# Designing a minibinder against a Flavobacteriales SGNH hydrolase-type protein

The target was an SGNH hydrolase-type esterase domain-containing protein from Flavobacteriales.

Target sequence: MTNCLFFGDSITYGVYDGILGGWVDNLKKYCHWRYCNDDSKEVSIFNMGIGGETTEGLIKRFDVEFVARKSPFDNLIFLCYHLIY

Starting binder sequence: MTVFEMIDPMAEVLDGMPGVESAVLKDLGDLRERIRISLKSGREIIFNDNIRFARDGPARVAIVVVNISSSPDLVDEAEDERLLDFAQSVVN

Predicted structure:
Amino acid sequence: MTNCLFFGDSITYGVYDGILGGWVDNLKKYCHWRYCNDDSKEVSIFNMGIGGETTEGLIKRFDVEFVARKSPFDNLIFLCYHLIY
Amino acid sequence: MTVFEMIDPMAEVLDGMPGVESAVLKDLGDLRERIRISLKSGREIIFNDNIRFARDGPARVAIVVVNISSSPDLVDEAEDERLLDFAQSVVN
Repeated sequence: MTNCLFFGDSITYGVYDGILGGWVDNLKKYCHWRYCNDDSKEVSIFNMGIGGETTEGLIKRFDVEFVARKSPFDNLIFLCYHLIY
Repeated sequence: MTVFEMIDPMAEVLDGMPGVESAVLKDLGDLRERIRISLKSGREIIFNDNIRFARDGPARVAIVVVNISSSPDLVDEAEDERLLDFAQSVVN
């Protein structure tokens, strides 16, 4: 089982997305549906977005929140923050 | 499973989802950009090959830094370095 944790800010959380949801939440729904209908790929999506979060906030919460959601197999951590081009 | 085996299907899945203008899988010849997701809000989400791998073991950890473009406010270079240094420290 692969756990995918998407850390980020308001865009990750989906603050501005309506009932249709944000991009991470829609990916989660798709992966869950796929597992329920085809268990050949087991992927869990965790939306870890917090509106207004910064790198400092991420550093403070990362260990506790990752350990709580850590898979004994594969873990992918997506750090979805605004970076300079 | 490699990070790219996880990331590459995301473009096809996300393309056509609500709020998504386009999601394009890029040729690896383009510098540091694997998937570009353009949201209808005007924001862009950029997956690149800037990956920090965790230590080997029964519980593997890989870190992917994903760039979220914002309209007019830019984050300074010190914040970028702090994020990348943190990502490296998690896998060390």

All structures and all effects of sequence changes were computed predictions, not measurements.

## Round 1: V13Y and L39I

Binder V13, in helix 1, rested against target Y30, while binder L39, in strand 2, grazed target I11. The predicted call on V13Y with L39I was reduced binding, so both were dropped.

The tyrosine spread over target N26, L27 and Y30, and the isoleucine brushed target I11 and W23. Binder F47 and V66 lost contact with target W23 and F78, respectively. The added bulk may have disturbed neighboring packing.

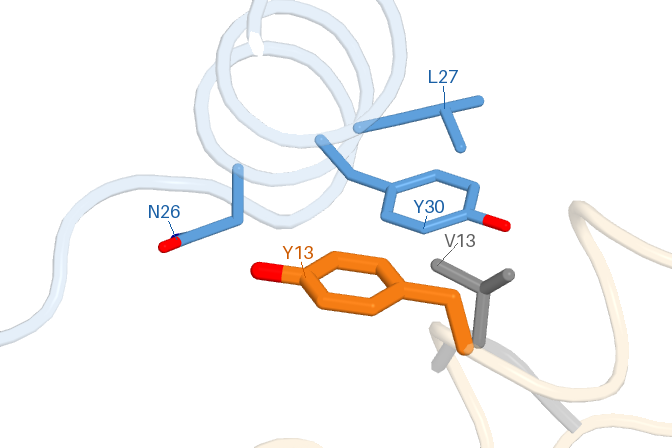
V13Y beside target N26, L27 and Y30, with the old side chain gray, the new one orange and target residues blue. Dashes in these pictures mark polar contacts in a single prediction; only those that persist from model to model count as bonds in the text.

## Round 2: F47N and E79Q

Binder F47, in strand 3, lay against target W23 and F78, and binder E79, in helix 2, hydrogen-bonded to target T55. In this binder, F47N with E79Q reduced predicted binding.

The asparagine found no stable partner, and the glutamine only skimmed target T55 and L83. Losing either the aromatic packing or the hydrogen bond could have been responsible.

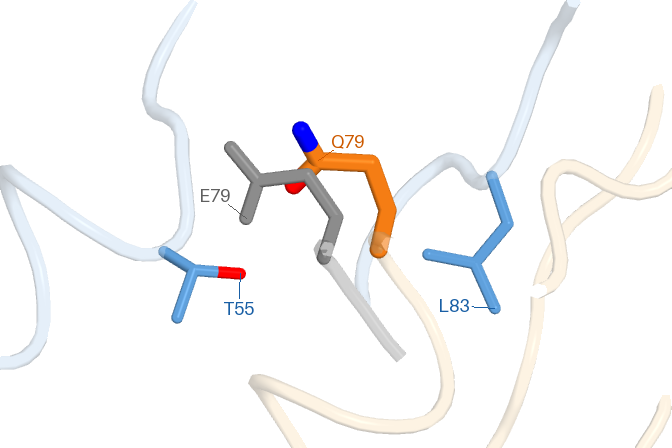
E79Q with target T55 and L83.

## Round 3: V13E and V64P

Binder V13 touched target Y30. Binder V64, in strand 4, touched target F78 and made backbone hydrogen bonds with target I77 and L79. The V13E, V64P variant was modelled as a compromised binder.

The glutamate still met target Y30. The proline touched target F78 and C80, but both backbone bonds disappeared, as did those of binder V66. Proline has no amide hydrogen to donate, so it probably unzipped part of the pairing between binder and target strands.

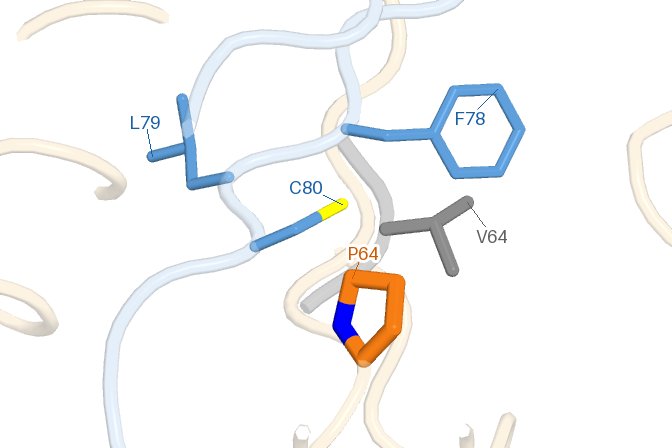
V64P with target F78, L79 and C80, the old binder overlaid on the new pose.

## Round 4: V3K and I68G

Binder V3, in helix 1, grazed target L76. Binder I68, in strand 4, packed against target I11, C80 and Y81 and bonded to the Y81 backbone. V3K with I68G was expected to leave the binder holding the target less tightly.

The lysine made no lasting contact, and the glycine merely brushed target H82. Glycine removes the side chain and loosens the backbone, which plausibly freed this end of the strand.

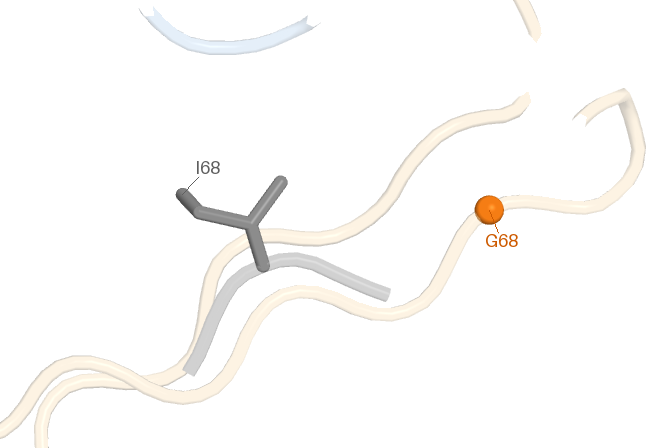
I68G, with the old binder overlaid on the new pose.

## Round 5: R43D and V61L

Binder R43, in strand 3, touched target I11, and binder V61, in strand 4, touched target F66. Compared with the starting design, R43D with V61L was predicted to enhance affinity greatly, and this became the best design so far.

The binder shifted on the target. The leucine reached target N75 and I77 as well as F66, the aspartate had no stable contact, and binder M1 and M6 found new partners. Fuller hydrophobic packing or the charge reversal might have favored this pose; neither was tested alone.

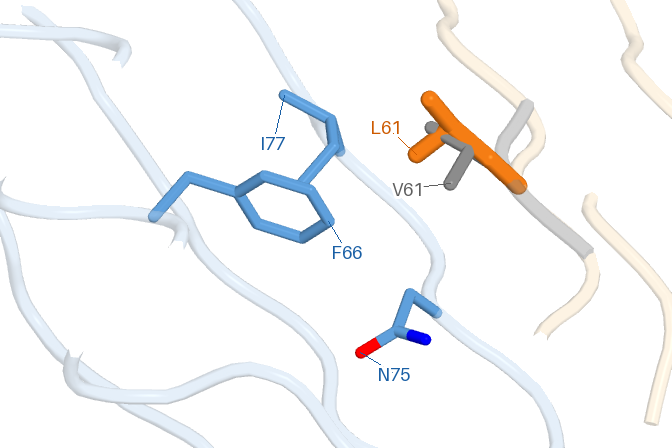
V61L with target F66, N75 and I77.

## Round 6: M17K and L61V

Binder M17, in a loop, lay on target L20, G22 and W23, while binder L61 touched target F66, N75 and I77. For M17K with L61V, the prediction was weaker binding.

The lysine had no regular partner, and the valine kept only target F66. A charged side chain probably suited the methionine's largely nonpolar patch poorly, though the valine's part was not separated out.

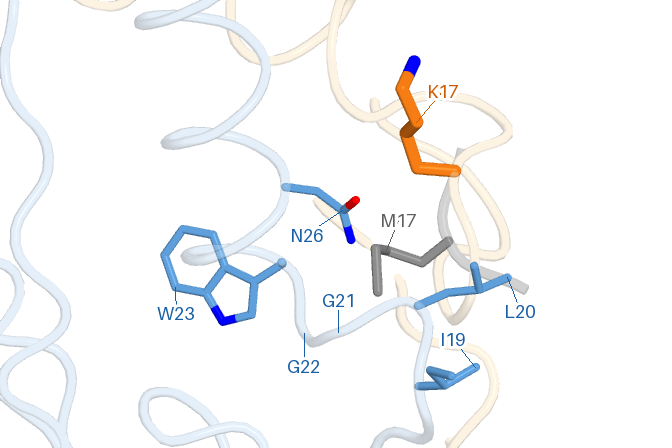
M17K with target L20, G22, W23 and their neighbors.

## Round 7: F47W and R60S

Binder F47 touched target W23, and binder R60, in strand 4, paired through its backbone with target F73 and N75. Here, F47W with R60S sharply reduced computed binding.

The tryptophan met target F78 instead of W23. The serine kept the backbone pairing and hydrogen-bonded to target D74, while binder M1 lost its packing. The larger ring may have fitted badly, or arginine's positive charge may have mattered beside that acidic target residue.

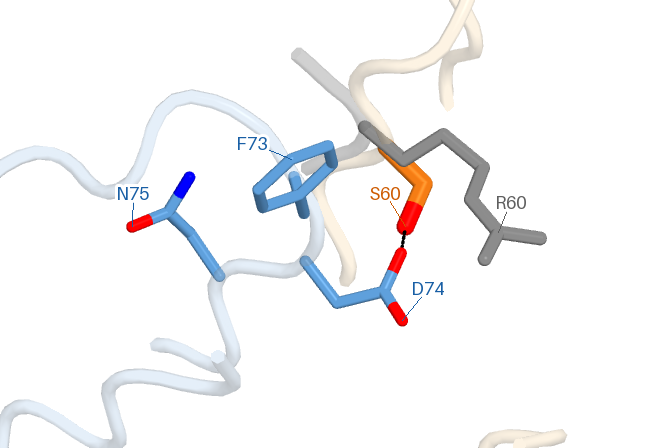
R60S with target F73, D74 and N75.

## Round 8: M10L and F86M

Binder M10, in helix 1, sat among target F6, W23 and F78, and binder F86, in helix 2, covered target L58, I59 and F62. The M10L, F86M variant behaved in the prediction as roughly equivalent to the best design so far, and was not kept.

In a shifted pose, the leucine touched target L27 and F78, and the new methionine touched target I59 and F62. Both sites stayed hydrophobic, so either both swaps were tolerated or their effects cancelled.

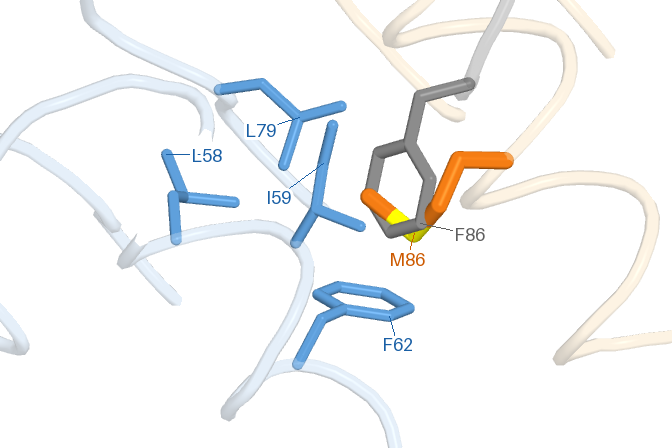
F86M with target L58, I59, F62 and L79.

## Round 9: M17H and A62Q

Binder M17 lay on target L20, G22 and W23, and binder A62, in strand 4, made backbone bonds with target N75 and I77. By prediction, M17H with A62Q left the binder less tightly bound.

The histidine touched target D17 and hydrogen-bonded to target N26. The glutamine kept the pairing and added contact with target L76. These gains perhaps failed to repay the loss of methionine's nonpolar packing.

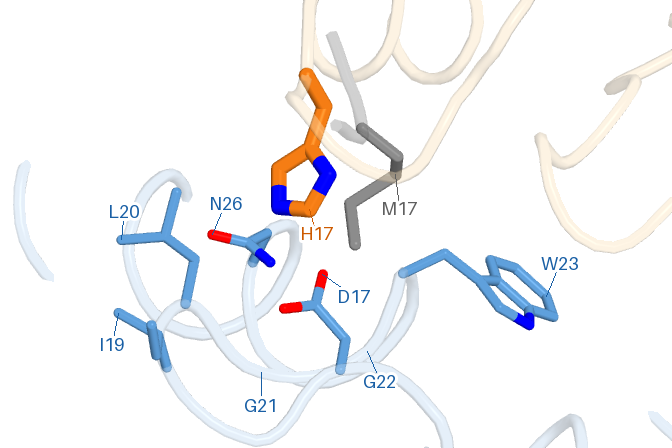
M17H with target D17, L20, W23, N26 and their neighbors.

## Round 10: L61V and F86M

Binder L61 touched target F66, N75 and I77, and binder F86 touched target L58, I59 and F62. L61V with F86M, compared with the best design so far, was predicted to enhance affinity. Both swaps were carried forward alongside R43D.

The valine touched target I77, the methionine touched target I59 and F62, and binder M6 and I7 gained packing elsewhere. The reduced local contacts did not explain the gain. Each swap had already appeared in a discarded pair, which showed how a companion swap could change the verdict.

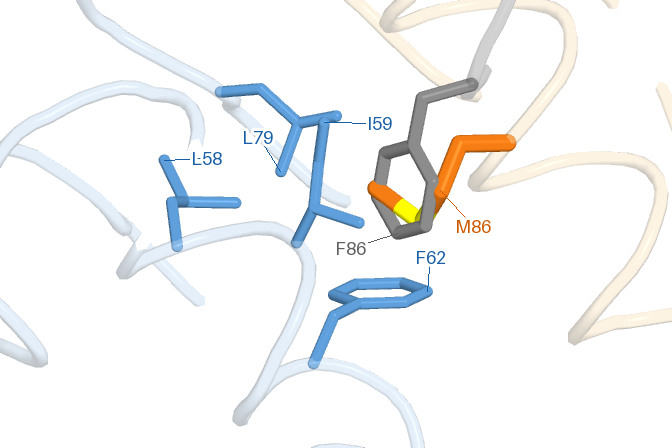
F86M beside target L58, I59, F62 and L79.

## Round 11: P9L and I63F

Binder P9, in helix 1, touched target L27 and Y30, while binder I63, in strand 4, only grazed target I77 and L79. The predicted call on P9L with I63F was enhanced binding, and both joined the best design so far.

The leucine lay against target Y30 and R34, and the phenylalanine against target F62 and I77. The ring may have filled an underpacked space, and replacing proline may have steadied the helix.

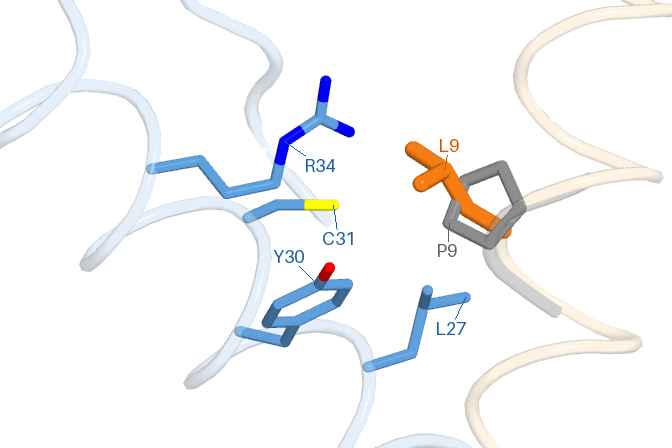
P9L with target L27, Y30, C31 and R34.

## Round 12: L9R and G19S

Binder L9 touched target Y30 and R34, and binder G19, in a loop, made backbone bonds with target G18 and I19. In this binder, L9R with G19S lowered modelled binding.

The arginine kept target Y30 but brought its positive charge near target R34, and the serine lost the backbone bonds. Charge repulsion was one plausible cause, and a loop that needed glycine's flexibility was another.

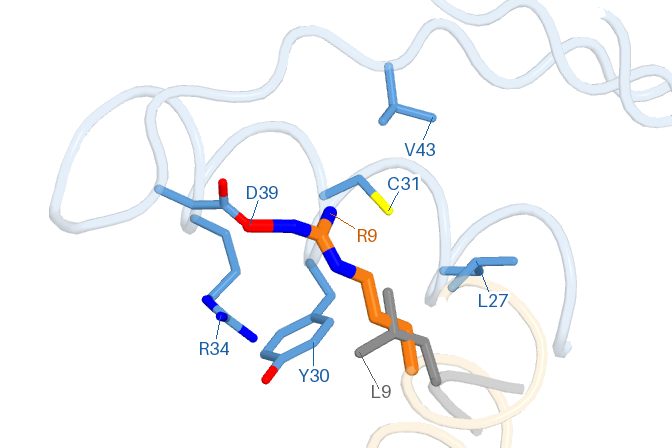
L9R with target Y30, R34 and surrounding residues.

## Round 13: V3I and V20A

Binder V3 rested on target L76, and binder V20, in a loop, brushed target I19 and L20. The V3I, V20A variant was modelled as a severely compromised binder.

The isoleucine moved to target F78, which binder I7 no longer touched, and the alanine made no stable contact. Binder M6 also lost some packing. Helix 1 may have been unseated, although the contacts only partly explained so large a drop.

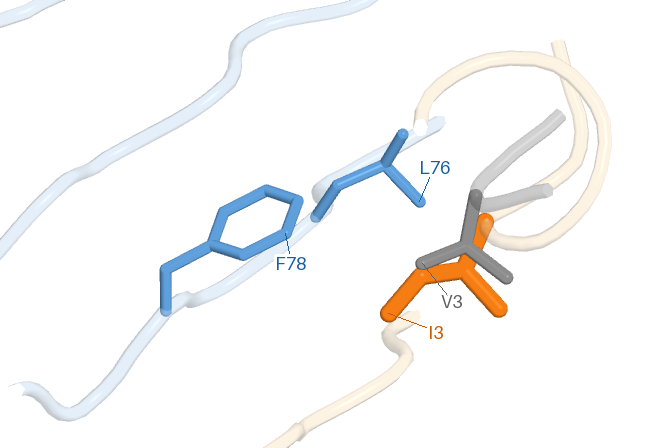
V3I with target L76 and F78.

## Round 14: P18K and D76S

In two binder loops, P18 touched target G18, while D76 hydrogen-bonded with target Y81 and touched target L83. P18K with D76S was expected to leave the binder far less tightly bound.

The lysine only skimmed target I19 and L20, and the serine touched target Y85 instead. Binder M6 and I7 again lost packing, suggesting that a change in either loop could unsettle other parts of the interface.

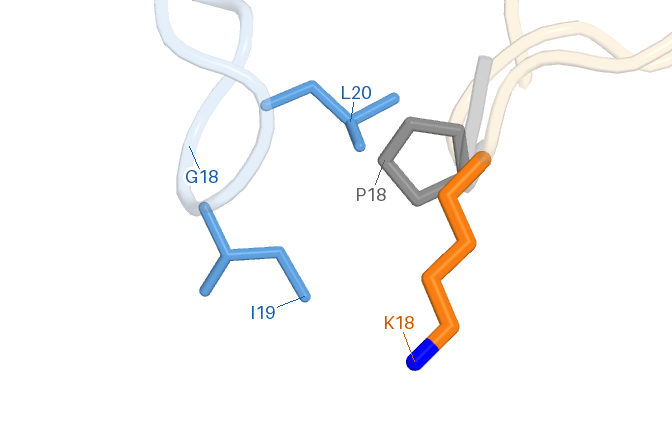
P18K with target G18, I19 and L20.

## Round 15: A59E and N67P

In binder strand 4, A59 touched target P72, while N67 hydrogen-bonded to target Y81 and lay against it and target L83. Against the best design so far, A59E with N67P was predicted to reduce affinity greatly.

The glutamate formed a salt bridge with target K70, but the proline retained only target L83. As in round 3, a proline in the pairing strand was the likelier culprit, and the new salt bridge did not rescue the pair.

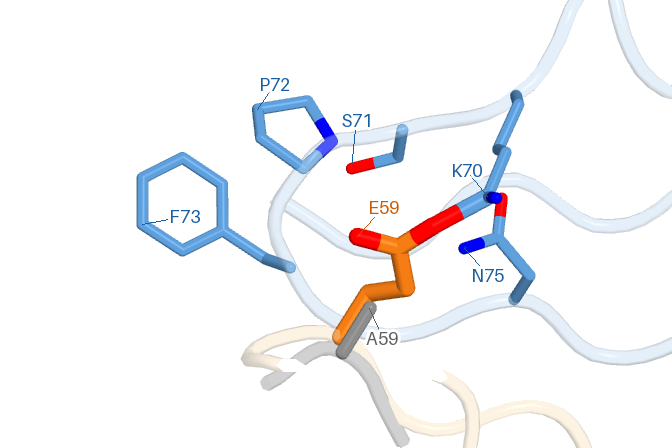
A59E with target K70, S71, P72, F73 and N75.

## Round 16: D43R and M86F

Binder D43 had no stable target partner, and binder M86 touched target I59 and F62. D43R with M86F restored two starting residues, and the predicted call was reduced binding.

The arginine grazed target I19 and the phenylalanine regained target L58, while binder M17 and G19 each lost a contact. Together with round 5, this hinted that aspartate at 43 helped indirectly, but methionine at 86 could also have mattered.

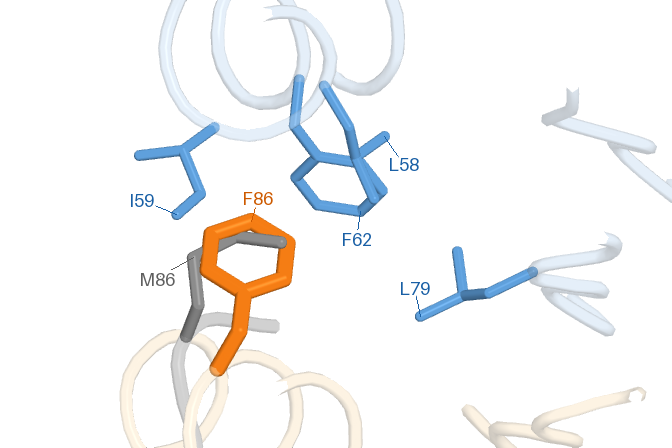
M86F with target L58, I59, F62 and L79.

## Round 17: M10I and V65I

Binder M10 sat among target F6, W23 and F78, and binder V65, in strand 4, touched target L79 and Y81. In this binder, M10I with V65I weakened predicted binding.

Binder I10 kept those partners and added target L27, whereas binder I65 lost target Y81. That loss may have mattered, or a stiff, branched side chain may have fitted the aromatic cluster less comfortably than methionine.

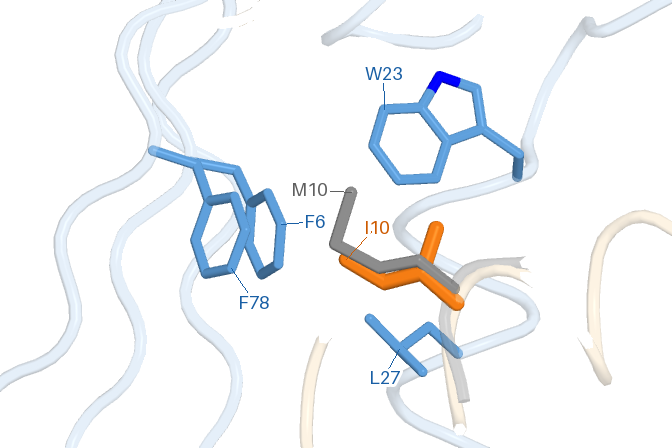
M10I with target F6, W23, L27 and F78.

## Round 18: V64I and E79N

Binder V64 paired with target I77 and L79 and touched target F78. Binder E79 hydrogen-bonded to target T55 and touched target Y81. The V64I, E79N variant was computed to bind about as well as the best design so far, and was not adopted.

The isoleucine preserved the pairing and added target L76, while the asparagine kept only target Y81. Unlike proline, isoleucine suits a strand, and its extra packing may have offset the lost hydrogen bond.

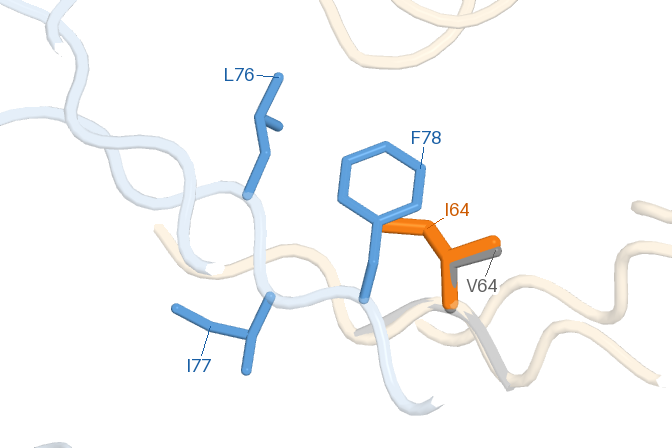
V64I with target L76, I77 and F78.

## The resulting design

The overall best came from round 11. It carried P9L, R43D, I63F and F86M, with position 61 back at valine, and was predicted to bind far better than the start through a confidently modelled interface.

Final binder sequence: MTVFEMIDLMAEVLDGMPGVESAVLKDLGDLRERIRISLKSGDEIIFNDNIRFARDGPARVAFVVVNISSSPDLVDEAEDERLLDMAQSVVN

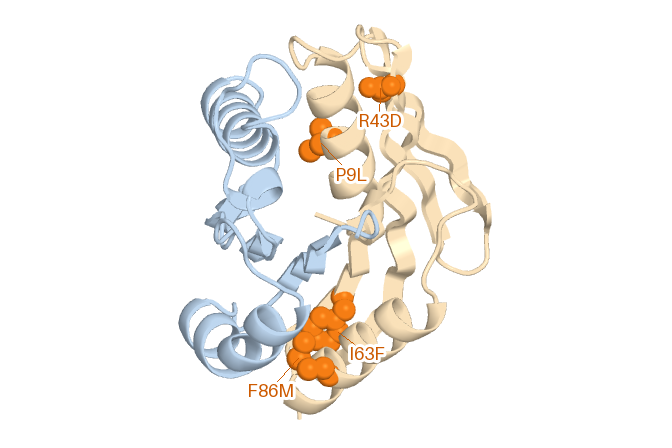
The final complex, with the target pale blue, the binder pale orange and side chains differing from the start as orange spheres.

## What this target wanted from a binder

The predictions favored an unbroken strand pairing, with binder R60, A62, V64, V66 and I68 bonding to the target backbone from F73 to L83. Hydrophobic side chains flanked it: valine or leucine at binder position 61, phenylalanine at 63, valine or isoleucine at 64, and isoleucine at 68.

They also favored nonpolar cover on both sides of that strand. Binder M6, I7, M10, V13, M17 and F47 covered the patch around target W23, L27 and F78, with binder L9 beside target Y30 and R34. Binder L83, M86 and V90 covered the target helix bearing I59, F62 and F66. Aspartate at binder position 43 accompanied every improvement without a stable contact of its own.

The predictions disfavored designs with proline or glycine in the pairing strand, polar replacements for binder M17 or F47, tryptophan at 47, positive charge beside target R34, or changes to the binder's P18 to V20 loop. Because swaps came in pairs, each preference remained an inference. Overall, the predictions favored preserving backbone pairing and hydrophobic fit over trading them for a new hydrogen bond or salt bridge.